The target was an HTH dtxR-type domain-containing protein from Bacillota.

Target sequence: MRTRESEEMYLETILLLKKKKGNVRSVDVVEELGYAKSSVSRAVNLLIQKGYVNMDRNGDLTLTASGEEKASSVFERHYYITRALIKIGADAALAEANACRIEHVVSDDMFELIKKFAACD

Starting nanobody sequence: EVKLVESGGGLVQPGGSLRLSCAASGFTYPSTWMGWYRQTPGKQRDLVADIFLLDFIHYGDSVKGRFTISRDNTKNTVYLQMNSLKPEDTAVYYCARVYRHGGKYYQYWGQGTQVTVSS

A model of the two together, with the target as the first chain:
Amino acid sequence: MRTRESEEMYLETILLLKKKKGNVRSVDVVEELGYAKSSVSRAVNLLIQKGYVNMDRNGDLTLTASGEEKASSVFERHYYITRALIKIGADAALAEANACRIEHVVSDDMFELIKKFAACD
Amino acid sequence: EVKLVESGGGLVQPGGSLRLSCAASGFTYPSTWMGWYRQTPGKQRDLVADIFLLDFIHYGDSVKGRFTISRDNTKNTVYLQMNSLKPEDTAVYYCARVYRHGGKYYQYWGQGTQVTVSS
Repeated sequence: MRTRESEEMYLETILLLKKKKGNVRSVDVVEELGYAKSSVSRAVNLLIQKGYVNMDRNGDLTLTASGEEKASSVFERHYYITRALIKIGADAALAEANACRIEHVVSDDMFELIKKFAACD
Repeated sequence: EVKLVESGGGLVQPGGSLRLSCAASGFTYPSTWMGWYRQTPGKQRDLVADIFLLDFIHYGDSVKGRFTISRDNTKNTVYLQMNSLKPEDTAVYYCARVYRHGGKYYQYWGQGTQVTVSS
């Protein structure tokens, strides 16, 4: 039932955490998102089954090539939507918070228009 | 507690250069957004430059080609290299950062550093 939004949020979070620290475990994802441990465990296992995430014997999470591509695509949406919102007058925190709400649900066609607007001076 | 401290401001002649630094302390995760604003008396703060996590960068039109934003994660510091300075660049420069934690975004500001370009 929970689908694209949930998967995208977890993948993006793992990408961000890997940029900060070399070893990322499910507990780091729990702390970052503030979700229940059981929910994070189920989501990580599903992402492993789908081939987006690997877990080594020490519990270290890594993104596969497809997982990294998907996480990076979500962050690109985040960037351009945030840029567009700043351009219309939002402070950065307000823009990022609302970009986070929008980035998972906006259609590809609308996103391309937003991206063009954000890239124009 | 996150604290941001700017340094590197001062008095410089037109055509000169300055390098601003913004050191952050008291945080546990990298910021998602780091930026520089400037403000002259009686006017609103203008966004000068910013850099996102994964190194997406933007510059305001009036500084593009003259200013460069960069970061050093090992020192938890963001820089603004300002070249070819003009009198209209005279302002108080503020750094700002956004951190994401617990699904929420928090913005912090430095206290500002004065840049004066005197003709």

All structures here were computer models, and every effect on binding was predicted from them rather than measured.

Step 1 made P30->N + R100->K + Y105->N in the nanobody, and the variant heavily underperformed the starting design in silico. Originally, P30 had rested against target K20, R100 had grazed the target, and Y105 had lain across target E96, A97 and C100. The variant could not be placed reliably, so no single substitution could be blamed. The starting design remained the parent, the design on which the next step was built.

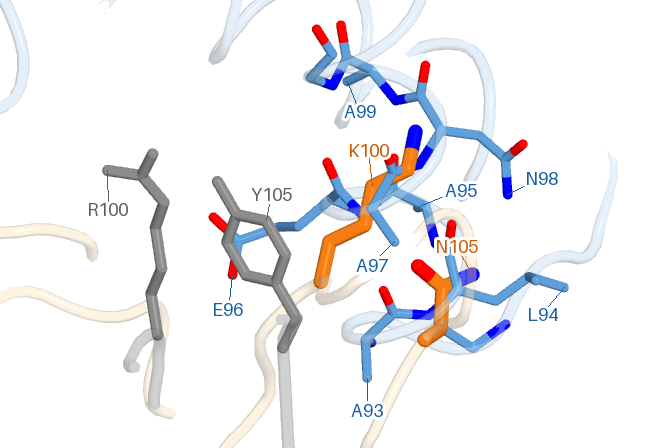
Y105->N and R100->K overlaid on the parent's pose near target E96, A97 and C100, with old side chains in gray, new ones in orange and target residues in blue. Dashes in these pictures mark polar contacts in a single prediction; a bond that most other predictions lack is treated as absent in the text.

In step 2, W33->Q made the modelled interaction much weaker. The tryptophan, in CDR1, had packed against target A92, and with glutamine there the model found no convincing binding position. In this parent, the large ring may have supplied nonpolar contact that the rest of the interface could not spare.

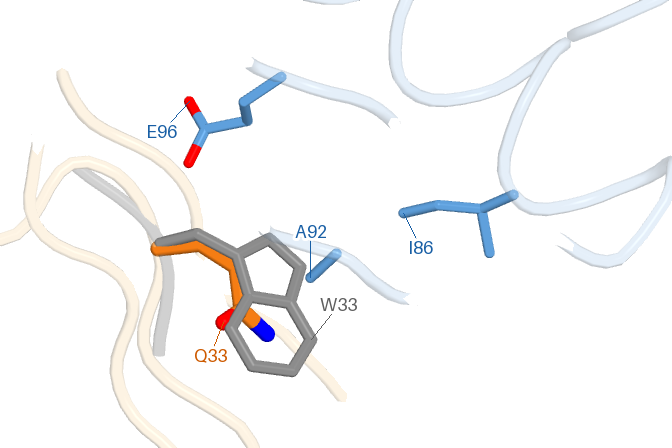
W33->Q overlaid on the parent's pose, beside target I86, A92 and E96.

Step 3 tried G102->I in CDR3, which underperformed by a wide margin in silico. The glycine had formed a backbone-to-backbone hydrogen bond with target E32. Isoleucine branches close to the main chain and may have restricted the loop shape needed for that bond, though the variant's pose was too uncertain to show this.

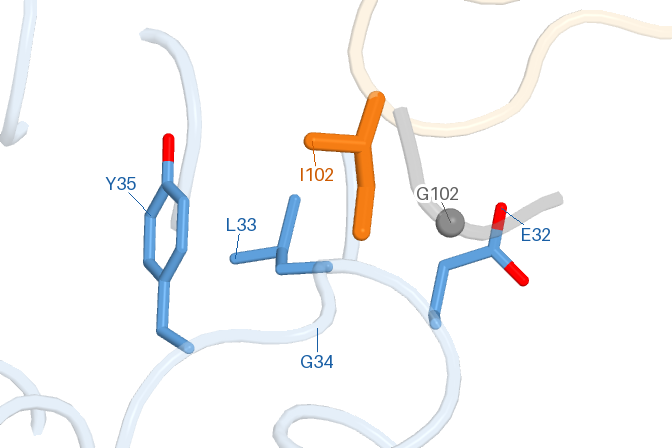
G102->I superimposed on the parent's pose, near target E32, L33, G34 and Y35.

With Y105->S in step 4, the modelled interaction got weaker. Where the CDR3 tyrosine had covered target E96, A97 and C100, serine reached only A93 and A97. Binder V98 and R100 picked up contacts with target E96 and C100, respectively, but these apparently did not replace a broad ring lying along the helix.

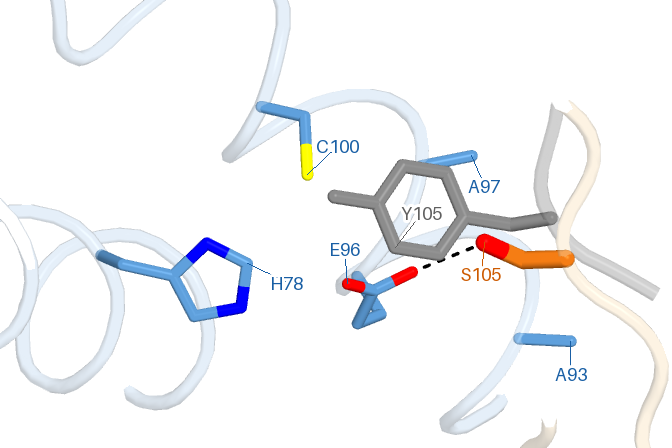
Y105->S with target H78, A93, E96, A97 and C100.

Step 5 combined L54->F + H101->R + Q107->E and greatly underperformed the parent in silico. Phenylalanine at 54 kept the leucine's contacts with target K19 and F75 and added L15. Arginine at 101 found no stable partner, whereas histidine had brushed target E31 and E32. Glutamate at 107 lost the glutamine's hydrogen bonds to the backbone of target A92 and A93 and brought a negative charge near target D91. That was a plausible cost, although it was not tested separately.

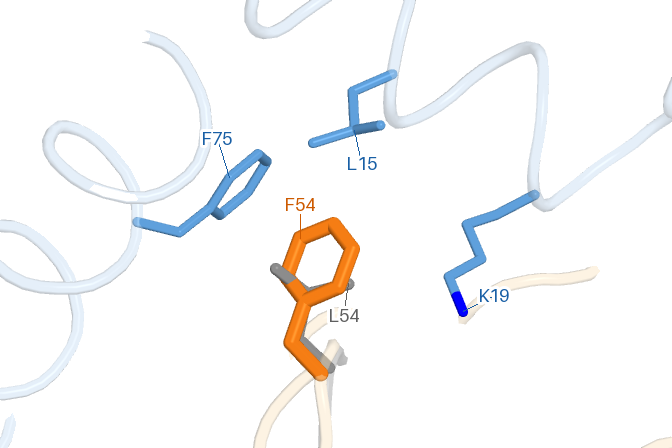
L54->F with target L15, K19 and F75.

In step 6, D50->T + L53->N + F56->Y left the modelled interaction far weaker. In the parent's CDR2, D50 had formed a salt bridge with target R83, L53 had touched target F75, and F56 had met both F75 and Y79. No dependable pose emerged for the variant. Removing the charge while making a hydrophobic patch more polar may have undermined both kinds of contact.

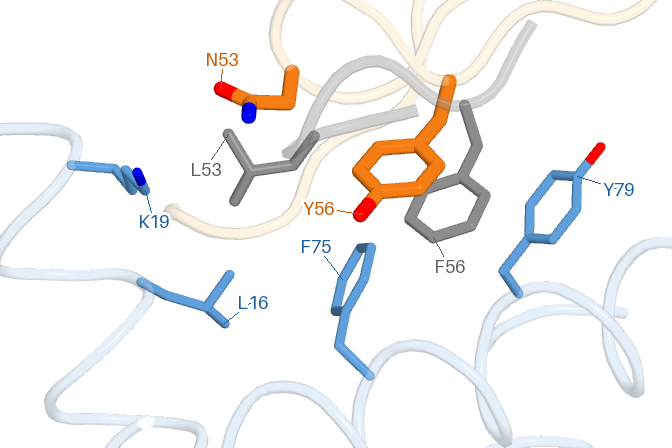
F56->Y and L53->N overlaid on the parent's pose, with target L16, K19, F75 and Y79.

Step 7, R100->H + G102->D + Y105->T, underperformed severely in silico. It altered CDR3 at the light contact made by R100, the backbone bond to target E32 and the ring over target E96, A97 and C100. The new contacts could not be established. Loss of the ring and an aspartate next to acidic E32 were both possible causes.

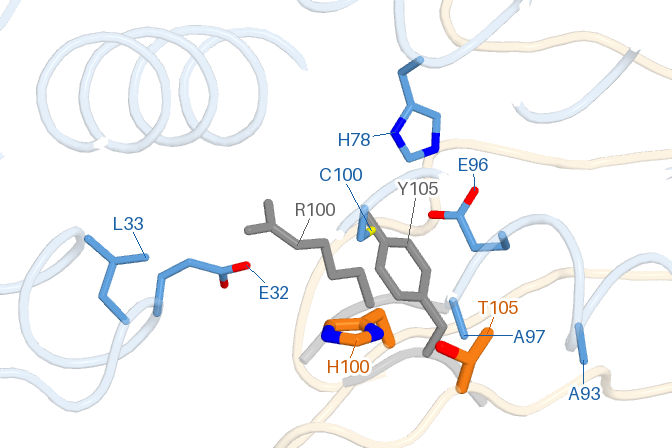
Y105->T and R100->H with target E32, L33, E96, A97 and C100.

In step 8, P30->D made the modelled interaction stronger. Proline had packed against target K20, while aspartate only skimmed K19 and K20, and binder R100 gained a contact with target E32. A negative charge near those lysines may have helped, although no salt bridge appeared. This variant became the parent.

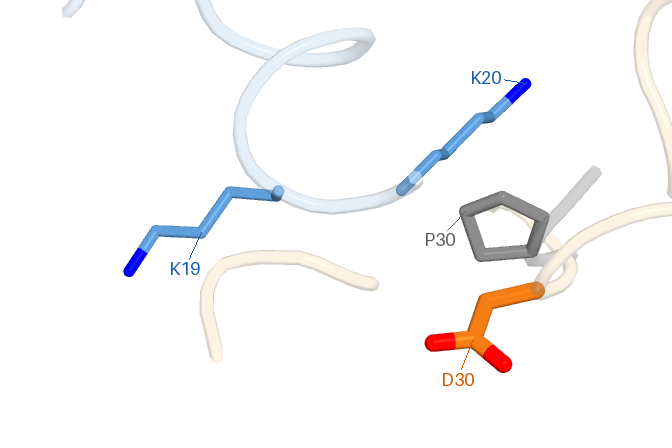
P30->D beside target K19 and K20.

Step 9 made D30->P + L53->I + G102->R and performed about level with the parent in silico. Proline returned to target K20, and isoleucine kept the leucine's contacts in this parent, target L16, K19 and K20, while adding F75. Arginine preserved the glycine's backbone bonds to target E31 and E32, and added a salt bridge to E31 and packing against G34. These gains may have offset the reversal of step 8. None of the substitutions was kept at this point.

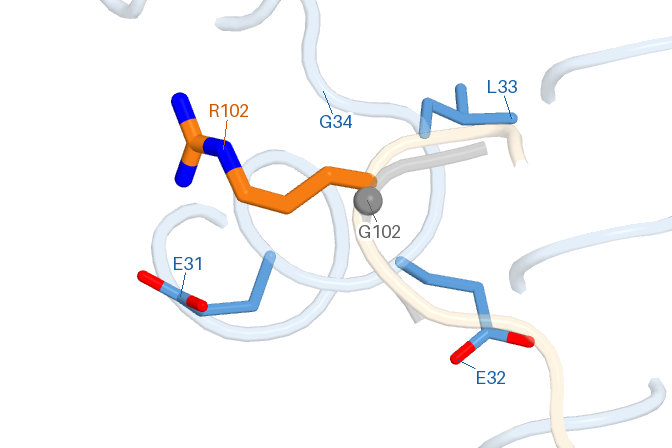
G102->R with target E31, E32, L33 and G34.

Step 10, W33->Q + G102->R + G103->L, outperformed the parent in silico. Position 33 traded the tryptophan's contact with target A92 for a hydrogen bond and packing with target E96. R102 retained the backbone bond to target E32, bonded to both the backbone and the charged side chain of E31, and touched G34. Position 103 exchanged the glycine's backbone bond to E32 for leucine packing against target M9, L33 and Y35.

Since W33->Q alone had been very damaging in step 2, the new CDR3 contacts may have changed what was needed at position 33. All three substitutions were carried forward.

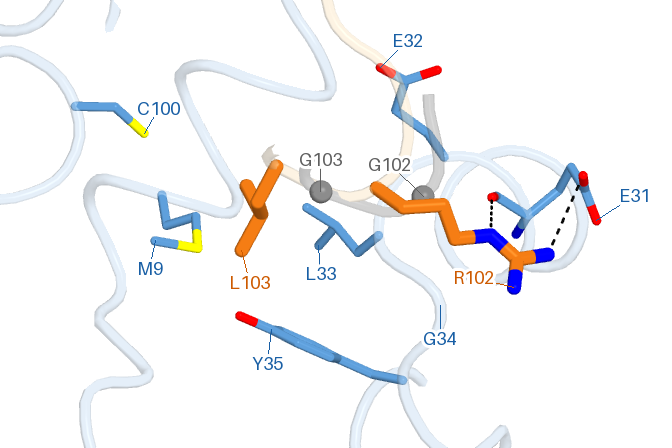
G102->R and G103->L with target M9, E31, E32, L33, G34 and Y35.

With Q33->R in step 11, the modelled interaction became much weaker. Arginine replaced the glutamine's hydrogen bond to target E96 with a salt bridge and also bonded to target H78. However, the nanobody shifted, losing the hydrogen bond from its T32 to target E96, the salt bridge from its D50 to target R83 and the contact of its F52 with target T82. The longer side chain seemed to fit only at the expense of its neighbours.

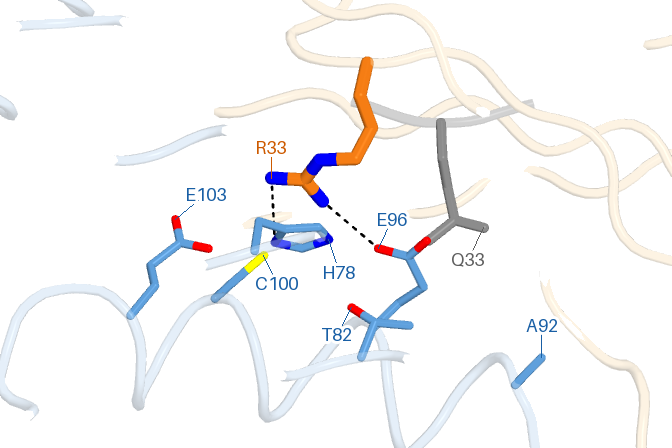
Q33->R among target H78, T82, A92 and E96.

Step 12 made D30->P, which outperformed the parent in silico. Aspartate had by then been resting on target K20 alone, whereas proline nestled against L16, L17, K20 and E32. Binder L53 also gained target L15, and R100 gained target L16, although L103 lost target Y35. The preference was the reverse of that in step 8, perhaps because the step 10 substitutions let proline sit more snugly. The proline variant became the parent.

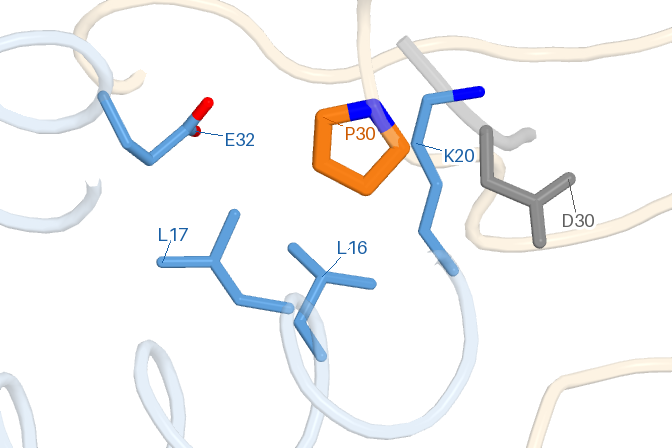
D30->P with target L16, L17, K20 and E32.

In step 13, F27->I left the modelled interaction essentially unchanged. The backbone of this CDR1 residue had hydrogen-bonded to target K20, and isoleucine made no lasting contact with the target. The bond therefore appeared to contribute little. The parent kept F27.

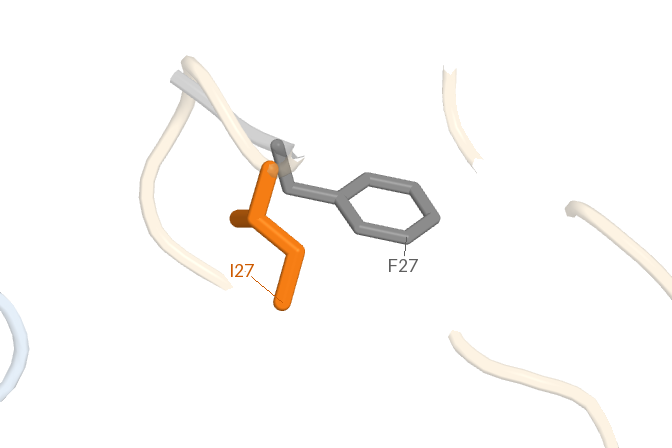
F27->I, with no target residue near enough to be shown.

Step 14 introduced P30->W + V98->H + H101->Y and underperformed sharply in silico. Tryptophan held only target K20 out of the proline's contacts. In CDR3, two glancing contacts became closer ones, with histidine at 98 hydrogen-bonding to target E96 and tyrosine at 101 to target E31. Meanwhile binder Q33 lost its own bond to E96, and F52 came away from target F75. The bulkier residues may have disturbed more than they added, but their separate effects were unresolved.

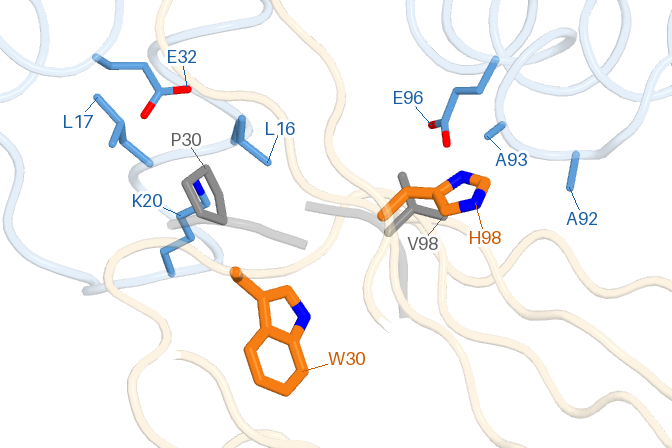
P30->W and V98->H with target L16, L17, K20, E32, A92, A93 and E96.

After L53->P in step 15, the modelled interaction was far weaker. This CDR2 leucine had sat among target L15, L16, K19 and F75. Proline lost only L16 directly, but the binder moved, and its P30 parted from target L17 and E32. Proline's constrained backbone may have reshaped the loop and passed the disturbance on to CDR1.

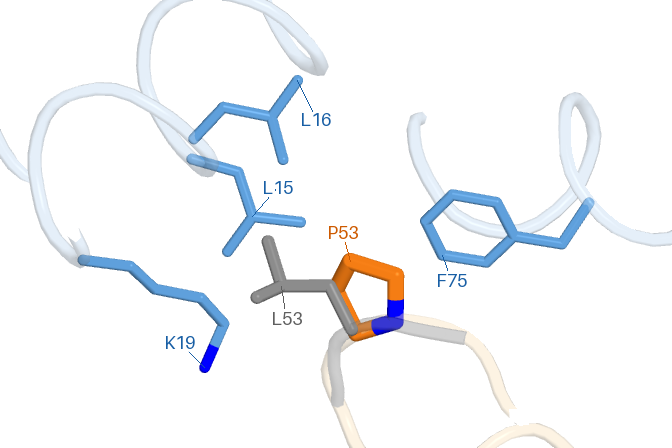
L53->P with the parent overlaid on the new pose, near target L15, L16, K19 and F75.

Step 16 tried L53->S, and the variant greatly underperformed in silico. Serine retained only target F75, giving up L15, L16 and K19. Binder Q33 also lost its bond to target E96, and F56 its contact with target F75. Together with step 15, this suggested that the site needed a sizeable nonpolar side chain to fill the space between the target's helices.

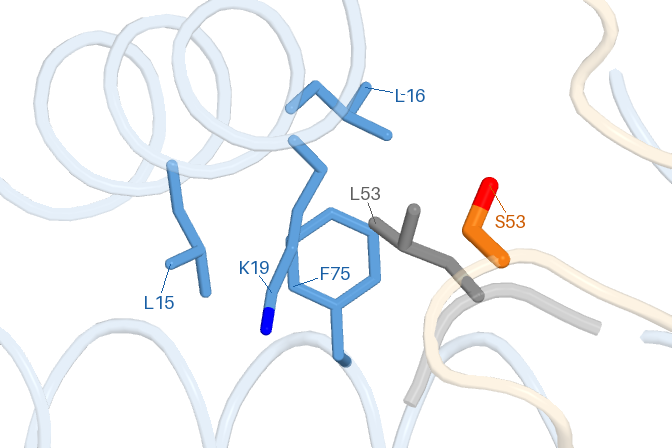
L53->S with target L15, L16, K19 and F75.

In step 17, Q33->S roughly matched the parent in silico. Serine kept the hydrogen bond to target E96 without the glutamine's packing, and binder V98 made contact with E96 instead. In this parent, a neutral hydrogen-bonding group seemed to be enough even on a shorter side chain. Q33 was retained.

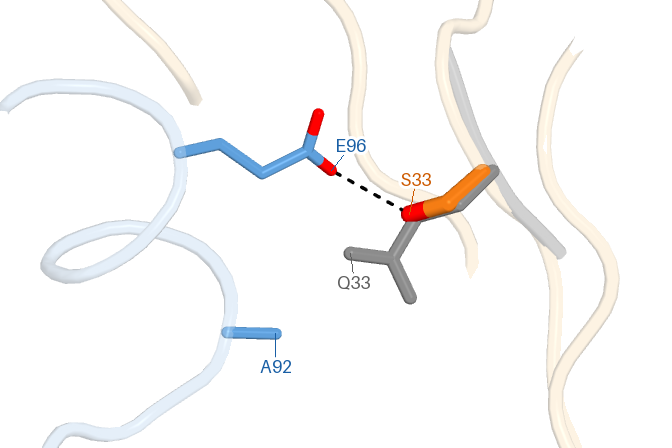
Q33->S beside target A92 and E96.

Step 18 combined Q33->L + L53->I + H101->G, and the modelled interaction weakened greatly. Leucine at 33 could not replace the glutamine's hydrogen bond to target E96 and made only faint contacts. Isoleucine at 53 lost target L15 but held L16, K19 and F75, while glycine at 101 grazed target E32 much as histidine had. The missing hydrogen bond was a likely contributor, but the other substitutions could not be excluded.

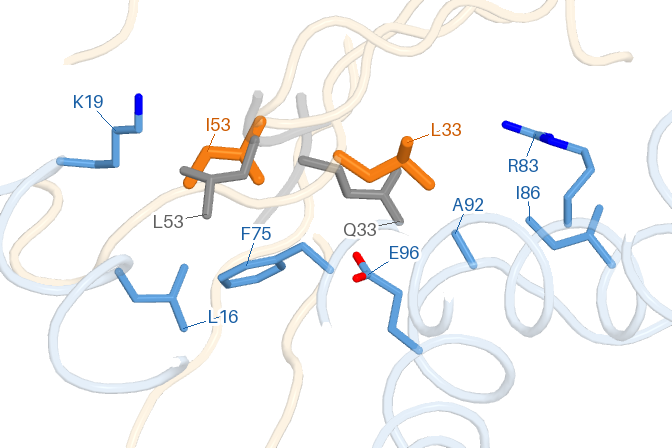
L53->I and Q33->L with target L16, K19, F75, R83, I86, A92 and E96.

Step 19, L103->G, underperformed the parent in silico. Leucine had packed against target M9 and L33, whereas glycine scarcely reached target E32. This single reversion showed that the leucine introduced in step 10 contributed in its own right, probably by covering that hydrophobic patch. L103 stayed.

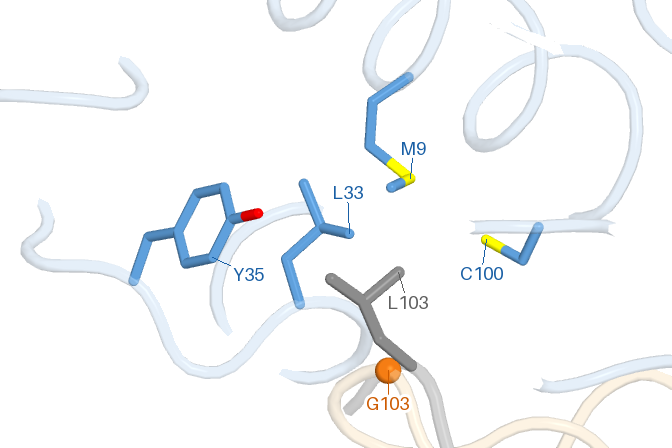
L103->G with target M9, L33, Y35 and C100.

The best design overall was the one from step 12, which far outperformed the starting nanobody in silico. With position 30 back at proline, it differed from the start by W33->Q + G102->R + G103->L, and its interface was predicted with confidence.

Final sequence: EVKLVESGGGLVQPGGSLRLSCAASGFTYPSTQMGWYRQTPGKQRDLVADIFLLDFIHYGDSVKGRFTISRDNTKNTVYLQMNSLKPEDTAVYYCARVYRHRLKYYQYWGQGTQVTVSS

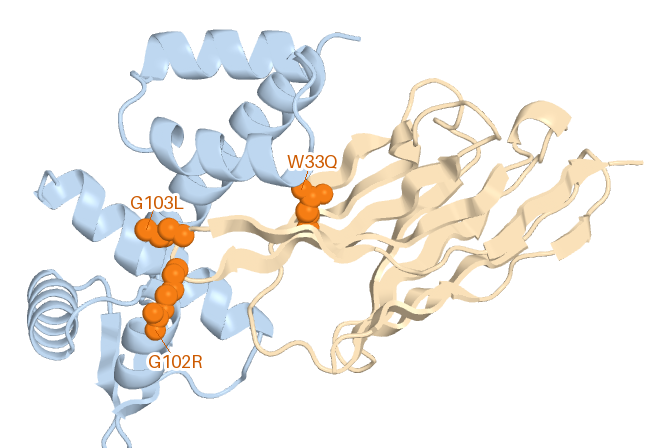
The final complex, with the target in pale blue, the nanobody in pale orange and the side chains that differ from the start as orange spheres.

Taken together, the predictions favored a binder that laid nonpolar side chains along the target's helices and met nearby charges with polar partners. Single substitutions gave the clearest support to leucine at 53 against target L15, L16, K19 and F75, tyrosine at 105 over target E96, A97 and C100, and leucine at 103 on target M9 and L33. Binder F52, L54 and F56 covered the area around target F75 and Y79, while binder D50 and R100 paired with target R83 and E32, respectively, though none of these was tested alone.

Other preferences depended on context. With R102 and L103 in place, the models favored proline at 30 and a neutral hydrogen-bond donor, glutamine or serine, at 33 facing target E96. At 102, both glycine and arginine supported the backbone bond to target E32. The predictions argued against serine or proline at 53, shrinking 103 or 105, isoleucine at 102, arginine at 33, and W33->Q without the accompanying CDR3 substitutions. Extra hydrogen bonds and salt bridges did not rescue variants that disturbed the surrounding contacts.